Nanobody variants against replication factor A related protein

The target was replication factor A related protein from Methanobacteriaceae, possibly a single domain of it. The site covered strands bearing T22, R24, M26, E55 and V76, plus loops including M7, D52, R72 and L105 to P107.

Target sequence: MKPEHRMDTISKLEEGAETPVTGRVMKISSPRTFTTRKGREGKLANVIIADDTGELRAVFWTENIKLLKKFREGDVIRIKDVNIRGGFGGRKEAHLMPRSTVEVLDPLEHHHHHH

Starting nanobody: QVQLVESGGGLVQAGGSLRLSCAASGFTFSDKNMAWYRQAPGKEREWVAAIFAGGGRTRYADSVKGRFTISRDNAKNTVYLQMNSLKPEDTAVYYCNVHYIDDDGYLKDYWGQGTQVTVSA

The predicted pose of the binder on its target:
């Protein structure tokens, strides 16, 4: 990555920030459905990412579920436009927003040159 | 010059055990997360296990939980994968990996050459 796309580590993320986050995907939980207070059906999936400084739960909401197909456990991903919140057990969480995107950095196939 | 060199692969019968080693050099090993990946013929490479810097917390792919143990020895700059109760489905080339964001914000991602593990029925 170029210097203008400098990445902060998980430990430096502050509650209330809207920021990109980067890490290796450690766990992808299956999406589950829920009913909102207004009776609408939503979806939620948790993804654990990690770097040298910690783990971070990334919460994928209904609008983000389609992004789960872009990556697998073990990929290094960058998630843009997440909201950092305090979460269960005191751990930080990155809540995706409708505009959030996911980029896979250095896809795993590099060591098996396809050319 | 970062180097990761895997060893310890071989042929083993189903139910057997192997211990893989990955010797690392060219970076500050003790504060980096390390991982093992594998790739079987005709399949995409898949993540197997990771071990965190600091307290040495570990994570495993569901397919290997309870059978494989990742560990590290910071004095020897070495990460290990103890593989027990091996199955034919574990047959693959196993790769050691390090990735991190450096002080300048650049992603660094390095791989070893791999070591072959073959599990016969």
């Amino acid at each position: 990555m170029k210097p203008e796309h400098r990445m902060d580590t998980i430990s430096k993320l502050e509650e209330g920030a809207e920021t990109p986050v980067t890490g290796r995907v450690m766990k992808i939980s299956s999406p589950r459905t829920f009913t909102t207070r207004k009776g609408r059906e939503g979806k939620l999936a948790n993804v654990i990412i990690a770097d040298d400084t910690g783990e971070l739960r990334a919460v994928f909401w209904t609008e983000n579920i389609k992004l789960l197909k872009k990556f697998r456990e073990g990929d290094v991903i960058r998630i843009k436009d997440v909201n950092i919140r305090g979460g269960f057990g005191g751990r930080k969480e990155a809540h995706l927003m409708p505009r959030s995107t996911v980029e896979v950095l250095d896809p795993l196939e590099h060591h098996h040159h396809h050319h | 010059q970062v180097q990761l060199v895997e060893s310890g692969g071989g042929l083993v019968q189903a139910g057997g055990s192997l211990r893989l080693s990955c010797a690392a050099s060219g970076f500050t090993f003790s504060d980096k997360n390390m991982a093992w990946y594998r790739q079987a013929p005709g399949k995409e490479r898949e993540w197997v296990a990771a071990i965190f810097a600091g307290g040495g917390r570990t994570r495993y792919a569901d397919s290997v939980k309870g059978r494989f143990t990742i560990s590290r020895d910071n004095a020897k700059n070495t990460v290990y994968l103890q593989m027990n109760s091996l199955k034919p489905e574990d047959t693959a080339v196993y790769y050691c990996n390090v990735h991190y964001i450096d002080d300048d914000g650049y992603l660094k991602d390095y791989w070893g050459q791999g070591t072959q593990v073959t599990v016969s029925a």

Numbering runs sequentially along each chain and follows no antibody scheme. All structures and outcomes came from computational prediction, with nothing measured in the lab.

R59->I replaced a CDR2 arginine that lay against target M26 and formed a salt bridge with target E55. The variant's predicted affinity was far lower than that of the current lead, the starting nanobody. No reliable binding pose emerged, possibly because isoleucine could not pair with the acid.

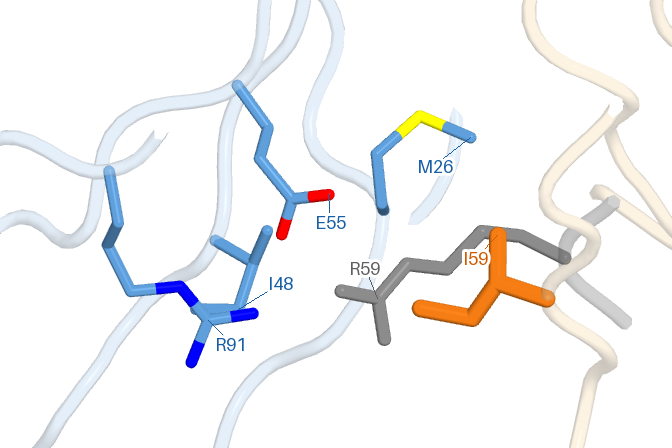
R59->I near target M26, I48, E55 and R91, with the old side chain gray, the new one orange and target residues blue. These views use one predicted model apiece and draw its polar contacts as dashes; the discussion ignores those that don't recur across predictions.

K32->L changed a CDR1 lysine that only grazed target D52. Swapped into the current lead, it greatly impaired predicted binding. The model could not place the binder with confidence, suggesting that even a loosely positioned positive charge mattered beside this aspartate.

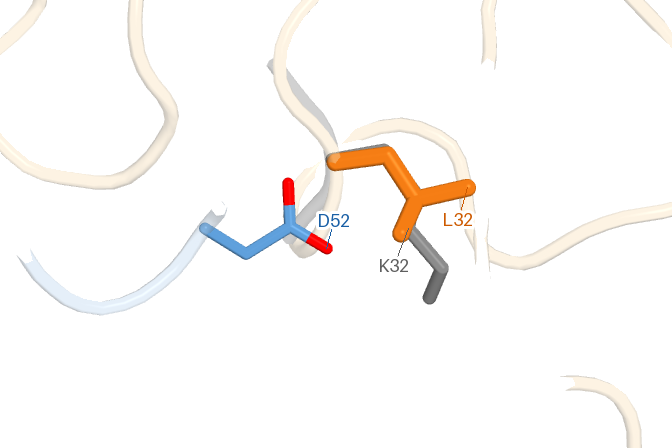
K32->L laid onto the earlier pose, with target D52.

L107->D altered a CDR3 leucine resting on target V76 and L105. With aspartate in the sequence, expected affinity was much lower. The pose became uncertain, probably because burying a carboxylate against hydrophobic side chains is costly.

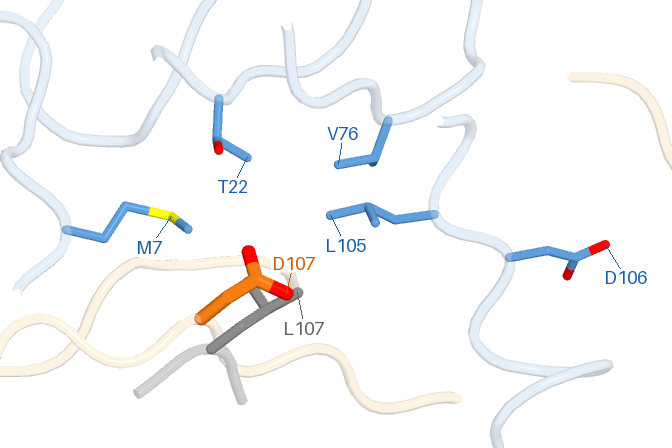
L107->D with target M7, T22, V76, L105 and D106.

F52->L exchanged a CDR2 ring that covered target M26, A50 and E55. In predicted binding, the variant was essentially unchanged, and it was not kept. Leucine touched only E55 of these, and binder Y106 lost contact with target K2. The full aromatic footprint appeared dispensable.

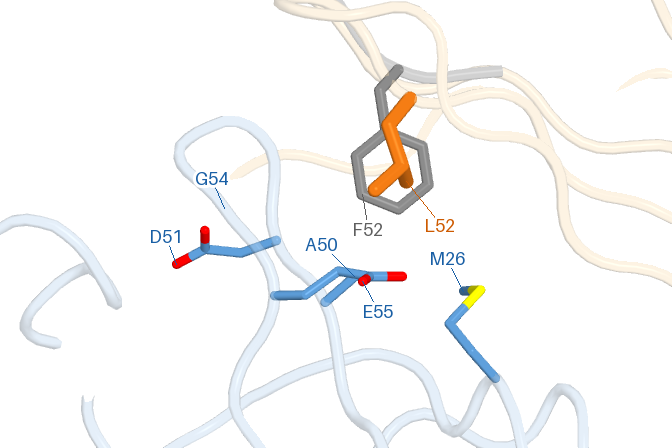
F52->L with target M26, A50 and E55.

Y100->R replaced a CDR3 tyrosine at the fringe of target D52. This binder was predicted to hold the target far more loosely. It had no dependable pose, and the tyrosine's slight contact did not explain the loss.

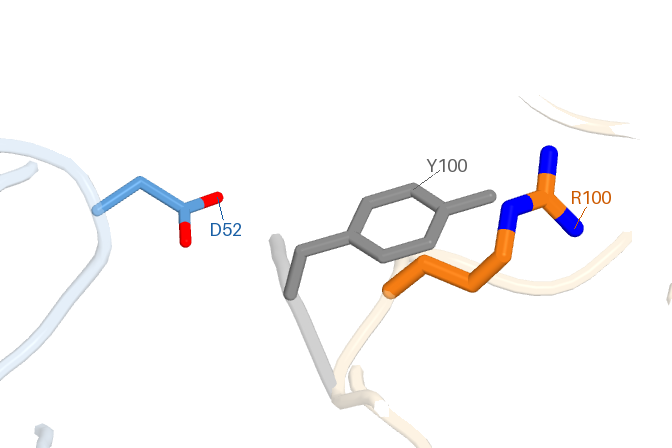
Y100->R laid onto the earlier pose, with target D52.

N33->D changed a CDR1 asparagine that hydrogen-bonded to the backbone of target D51, lay against target D52 and bonded to it through its own backbone. Computed affinity fell far below the current lead's. No convincing complex formed, plausibly because aspartate lost the amide donor and brought negative charge beside the target's acids.

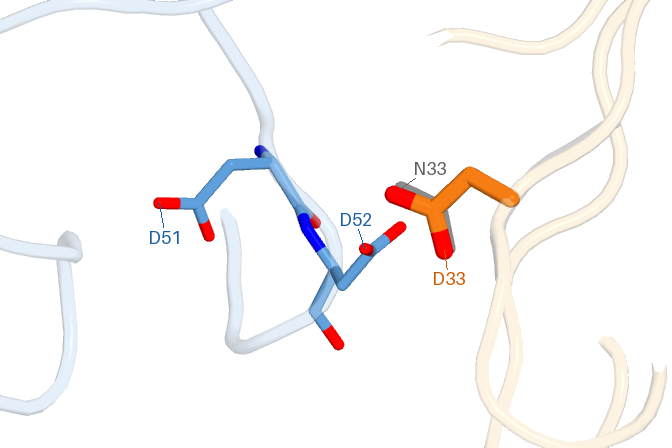
N33->D laid onto the earlier pose, with target D51 and D52.

A35->V enlarged a CDR1 alanine that scarcely reached target R24. The change did not appreciably alter predicted binding and was left out. Valine settled against R24, and the backbone of binder D104 bonded to target R6. However, binder A50, I101 and Y106 lost contact with target M26, T22 and K2, respectively, so gains and losses may have cancelled.

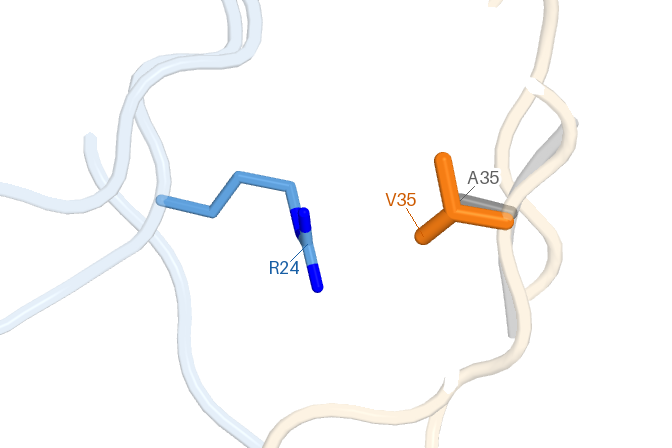
A35->V with target R24.

K32->R returned to the lysine at the edge of target D52. Once arginine was in place, expected affinity was much higher, and this variant became the current lead. R32 formed a salt bridge with D52, probably because its longer reach and broad guanidinium group suited the carboxylate better.

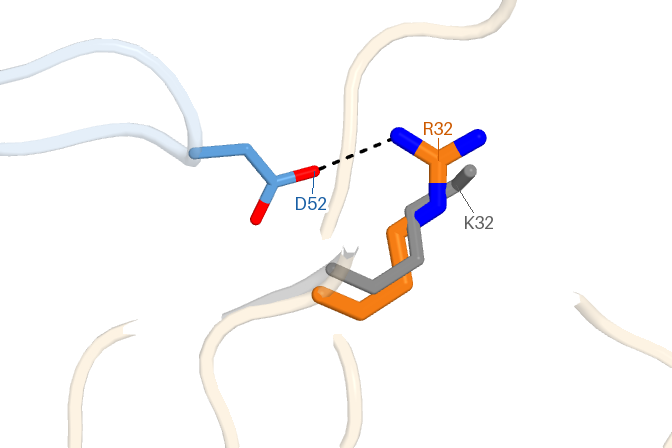
K32->R with target D52.

R32->G removed the side chain making that bridge to target D52. In terms of modelled binding, the variant was severely impaired. No trustworthy pose remained, which, like the leucine result, pointed to a need for positive charge here.

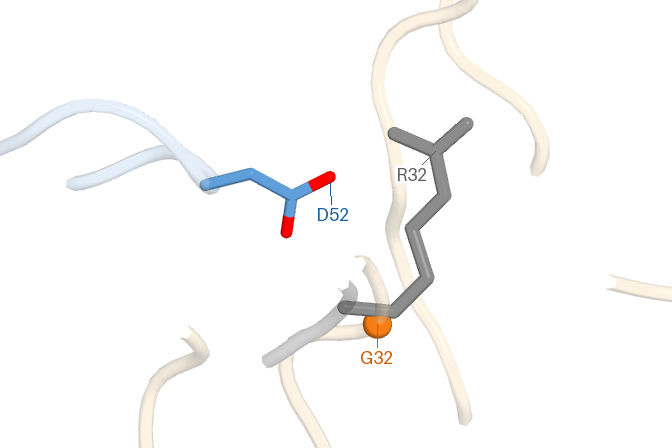
R32->G laid onto the earlier pose, with target D52.

D104->K reversed a CDR3 charge in marginal contact with target R6. This binder was predicted to bind much like the current lead, which stayed in place. Lysine also only brushed R6, so the position was probably too peripheral for charge to matter.

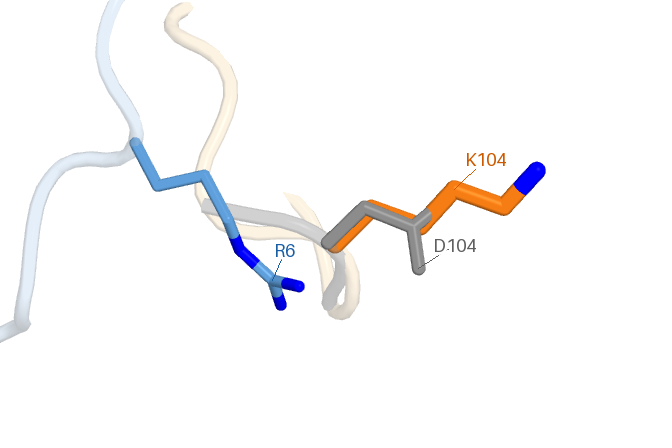
D104->K with target R6.

H99->S shrank a CDR3 histidine that, in the current lead, leaned on target V76. Predicted affinity was higher, and the edit was carried forward alongside R32. Serine made only faint contact with target R24, D52 and V76, while binder framework residue R45 gained contact with target L108. The smaller side chain may have relieved crowding and let the surfaces settle together.

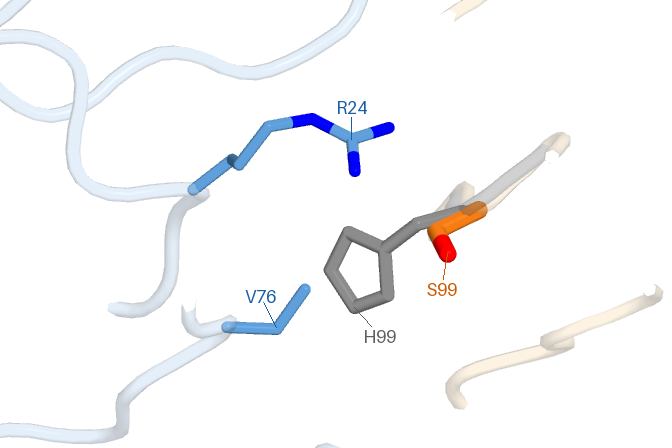
H99->S with target R24 and V76.

D109->Q neutralized a CDR3 aspartate that rested on target P107, close to the like charge of target D106. Added to the current lead, it boosted predicted binding and was retained. Glutamine kept the P107 contact and hydrogen-bonded to the backbone of target L105. Both that bond and relief from repulsion probably helped.

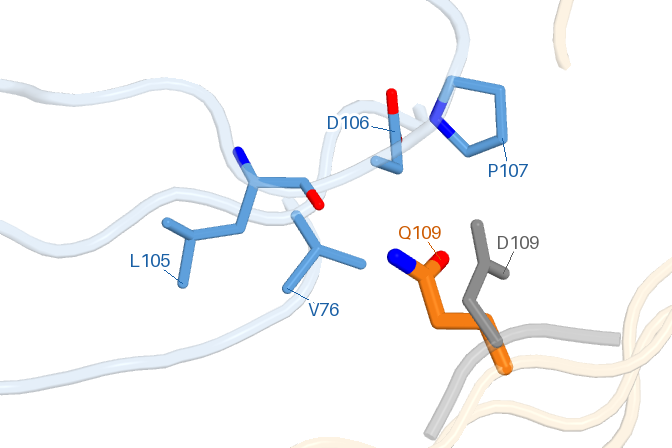
D109->Q with target L105, D106 and P107.

F52->K put a charge in place of the ring on target M26, A50 and E55. With this edit, expected affinity was far lower. Lysine found no stable partner and the pose shifted. Binder A50 left target M26, Y106 left target H5, and Q109 lost its bond to target L105. Since leucine had been tolerated, the spot seemed to need a nonpolar side chain despite the nearby acid.

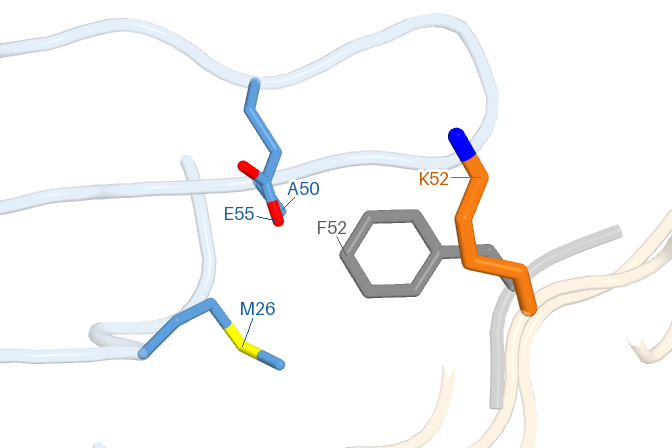
F52->K with target M26, A50 and E55.

R57->G removed a CDR2 arginine that formed a salt bridge with target E55. Modelled binding was about unchanged, and the edit was not adopted. Glycine made no lasting target contact, so the bridge apparently added little, perhaps because binder R59 already paired with E55.

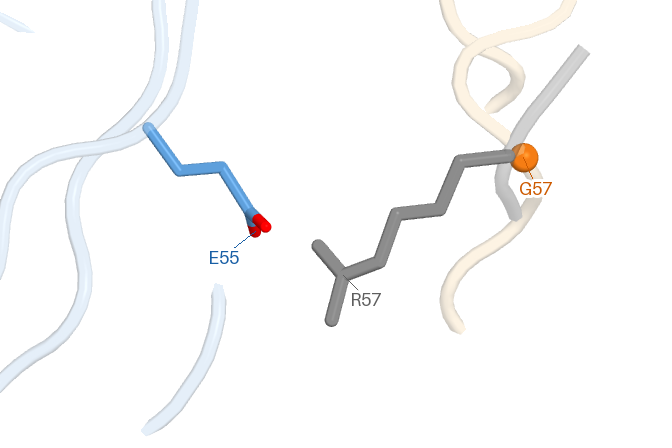
R57->G with target E55.

S99->R enlarged the serine lying lightly against target R24, D52 and V76. This binder was predicted to bind far more weakly. Its pose was unresolved, but a bulky cation would plausibly crowd the space and repel R24, consistent with serine's advantage over histidine.

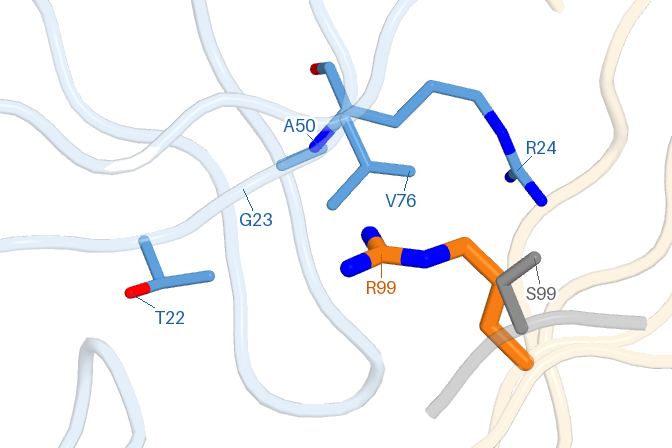
S99->R laid onto the earlier pose, with target T22, R24, A50 and V76.

D31->N neutralized a CDR1 aspartate in glancing contact with target D52. Predicted affinity was similar to the current lead's, and the edit was dropped. Asparagine stayed equally marginal, suggesting there had been little repulsion to relieve.

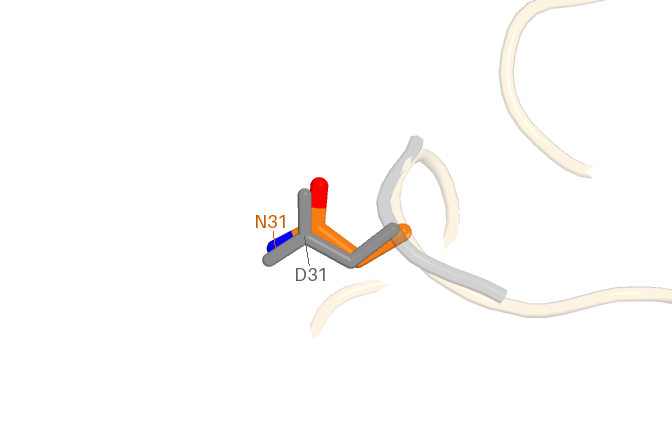
D31->N, with no target residue close enough to be drawn.

R59->L revisited the arginine that touched target M26 and paired with target E55. Introduced into the current lead, it sharply reduced predicted binding. Leucine still touched M26, but the salt bridge was gone. Binder W47 and A50 came away from M26 and binder Y37 from target G74, although binder W111 gained contact with target P107. Together with isoleucine, this suggested that hydrophobic contact could not replace the bridge, which may have anchored the neighbouring residues.

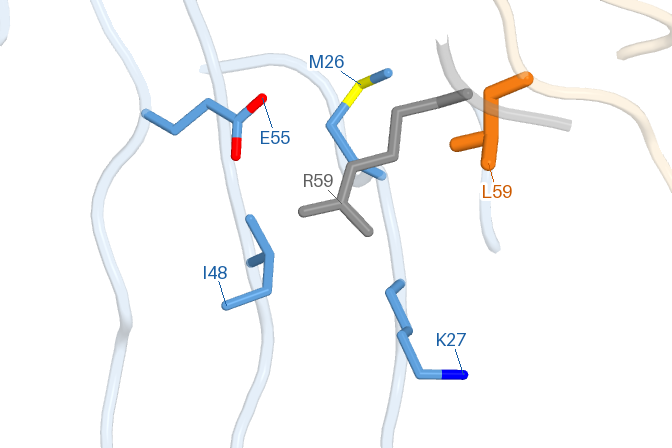
R59->L with target M26, K27, I48 and E55.

The best design overall carried K32->R + H99->S + D109->Q. It had a confidently modelled interface and was predicted to bind far better than the starting nanobody.

Final nanobody: QVQLVESGGGLVQAGGSLRLSCAASGFTFSDRNMAWYRQAPGKEREWVAAIFAGGGRTRYADSVKGRFTISRDNAKNTVYLQMNSLKPEDTAVYYCNVSYIDDDGYLKQYWGQGTQVTVSA

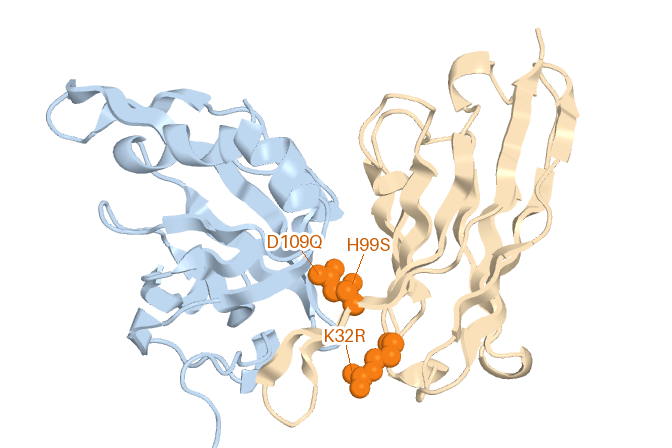
The final complex, with the target pale blue, the binder pale orange and side chains that differ from the start as orange spheres.

Overall, the predictions favored arginine at binder positions 32 and 59, paired with target D52 and E55, and asparagine at 33 against the backbone of target D51. They favored nonpolar side chains at binder 52, near target M26 and E55, and at 107, on target V76 and L105. A small residue suited binder 99, and a neutral amide suited 109 beside target D106. Tyrosine at binder 100 was worth keeping, for unclear reasons.

Binder Y37 and N97 bonded to target R24, W47 covered target M26, and E44 and R45 held target R72, but these positions were never varied. Binder 31, 35, 57 and 104 each tolerated the one edit tried. The predictions argued against removing the positive charge at binder 32 or 59, placing acids at 33 or 107, and placing long cations at 52, 99 or 100.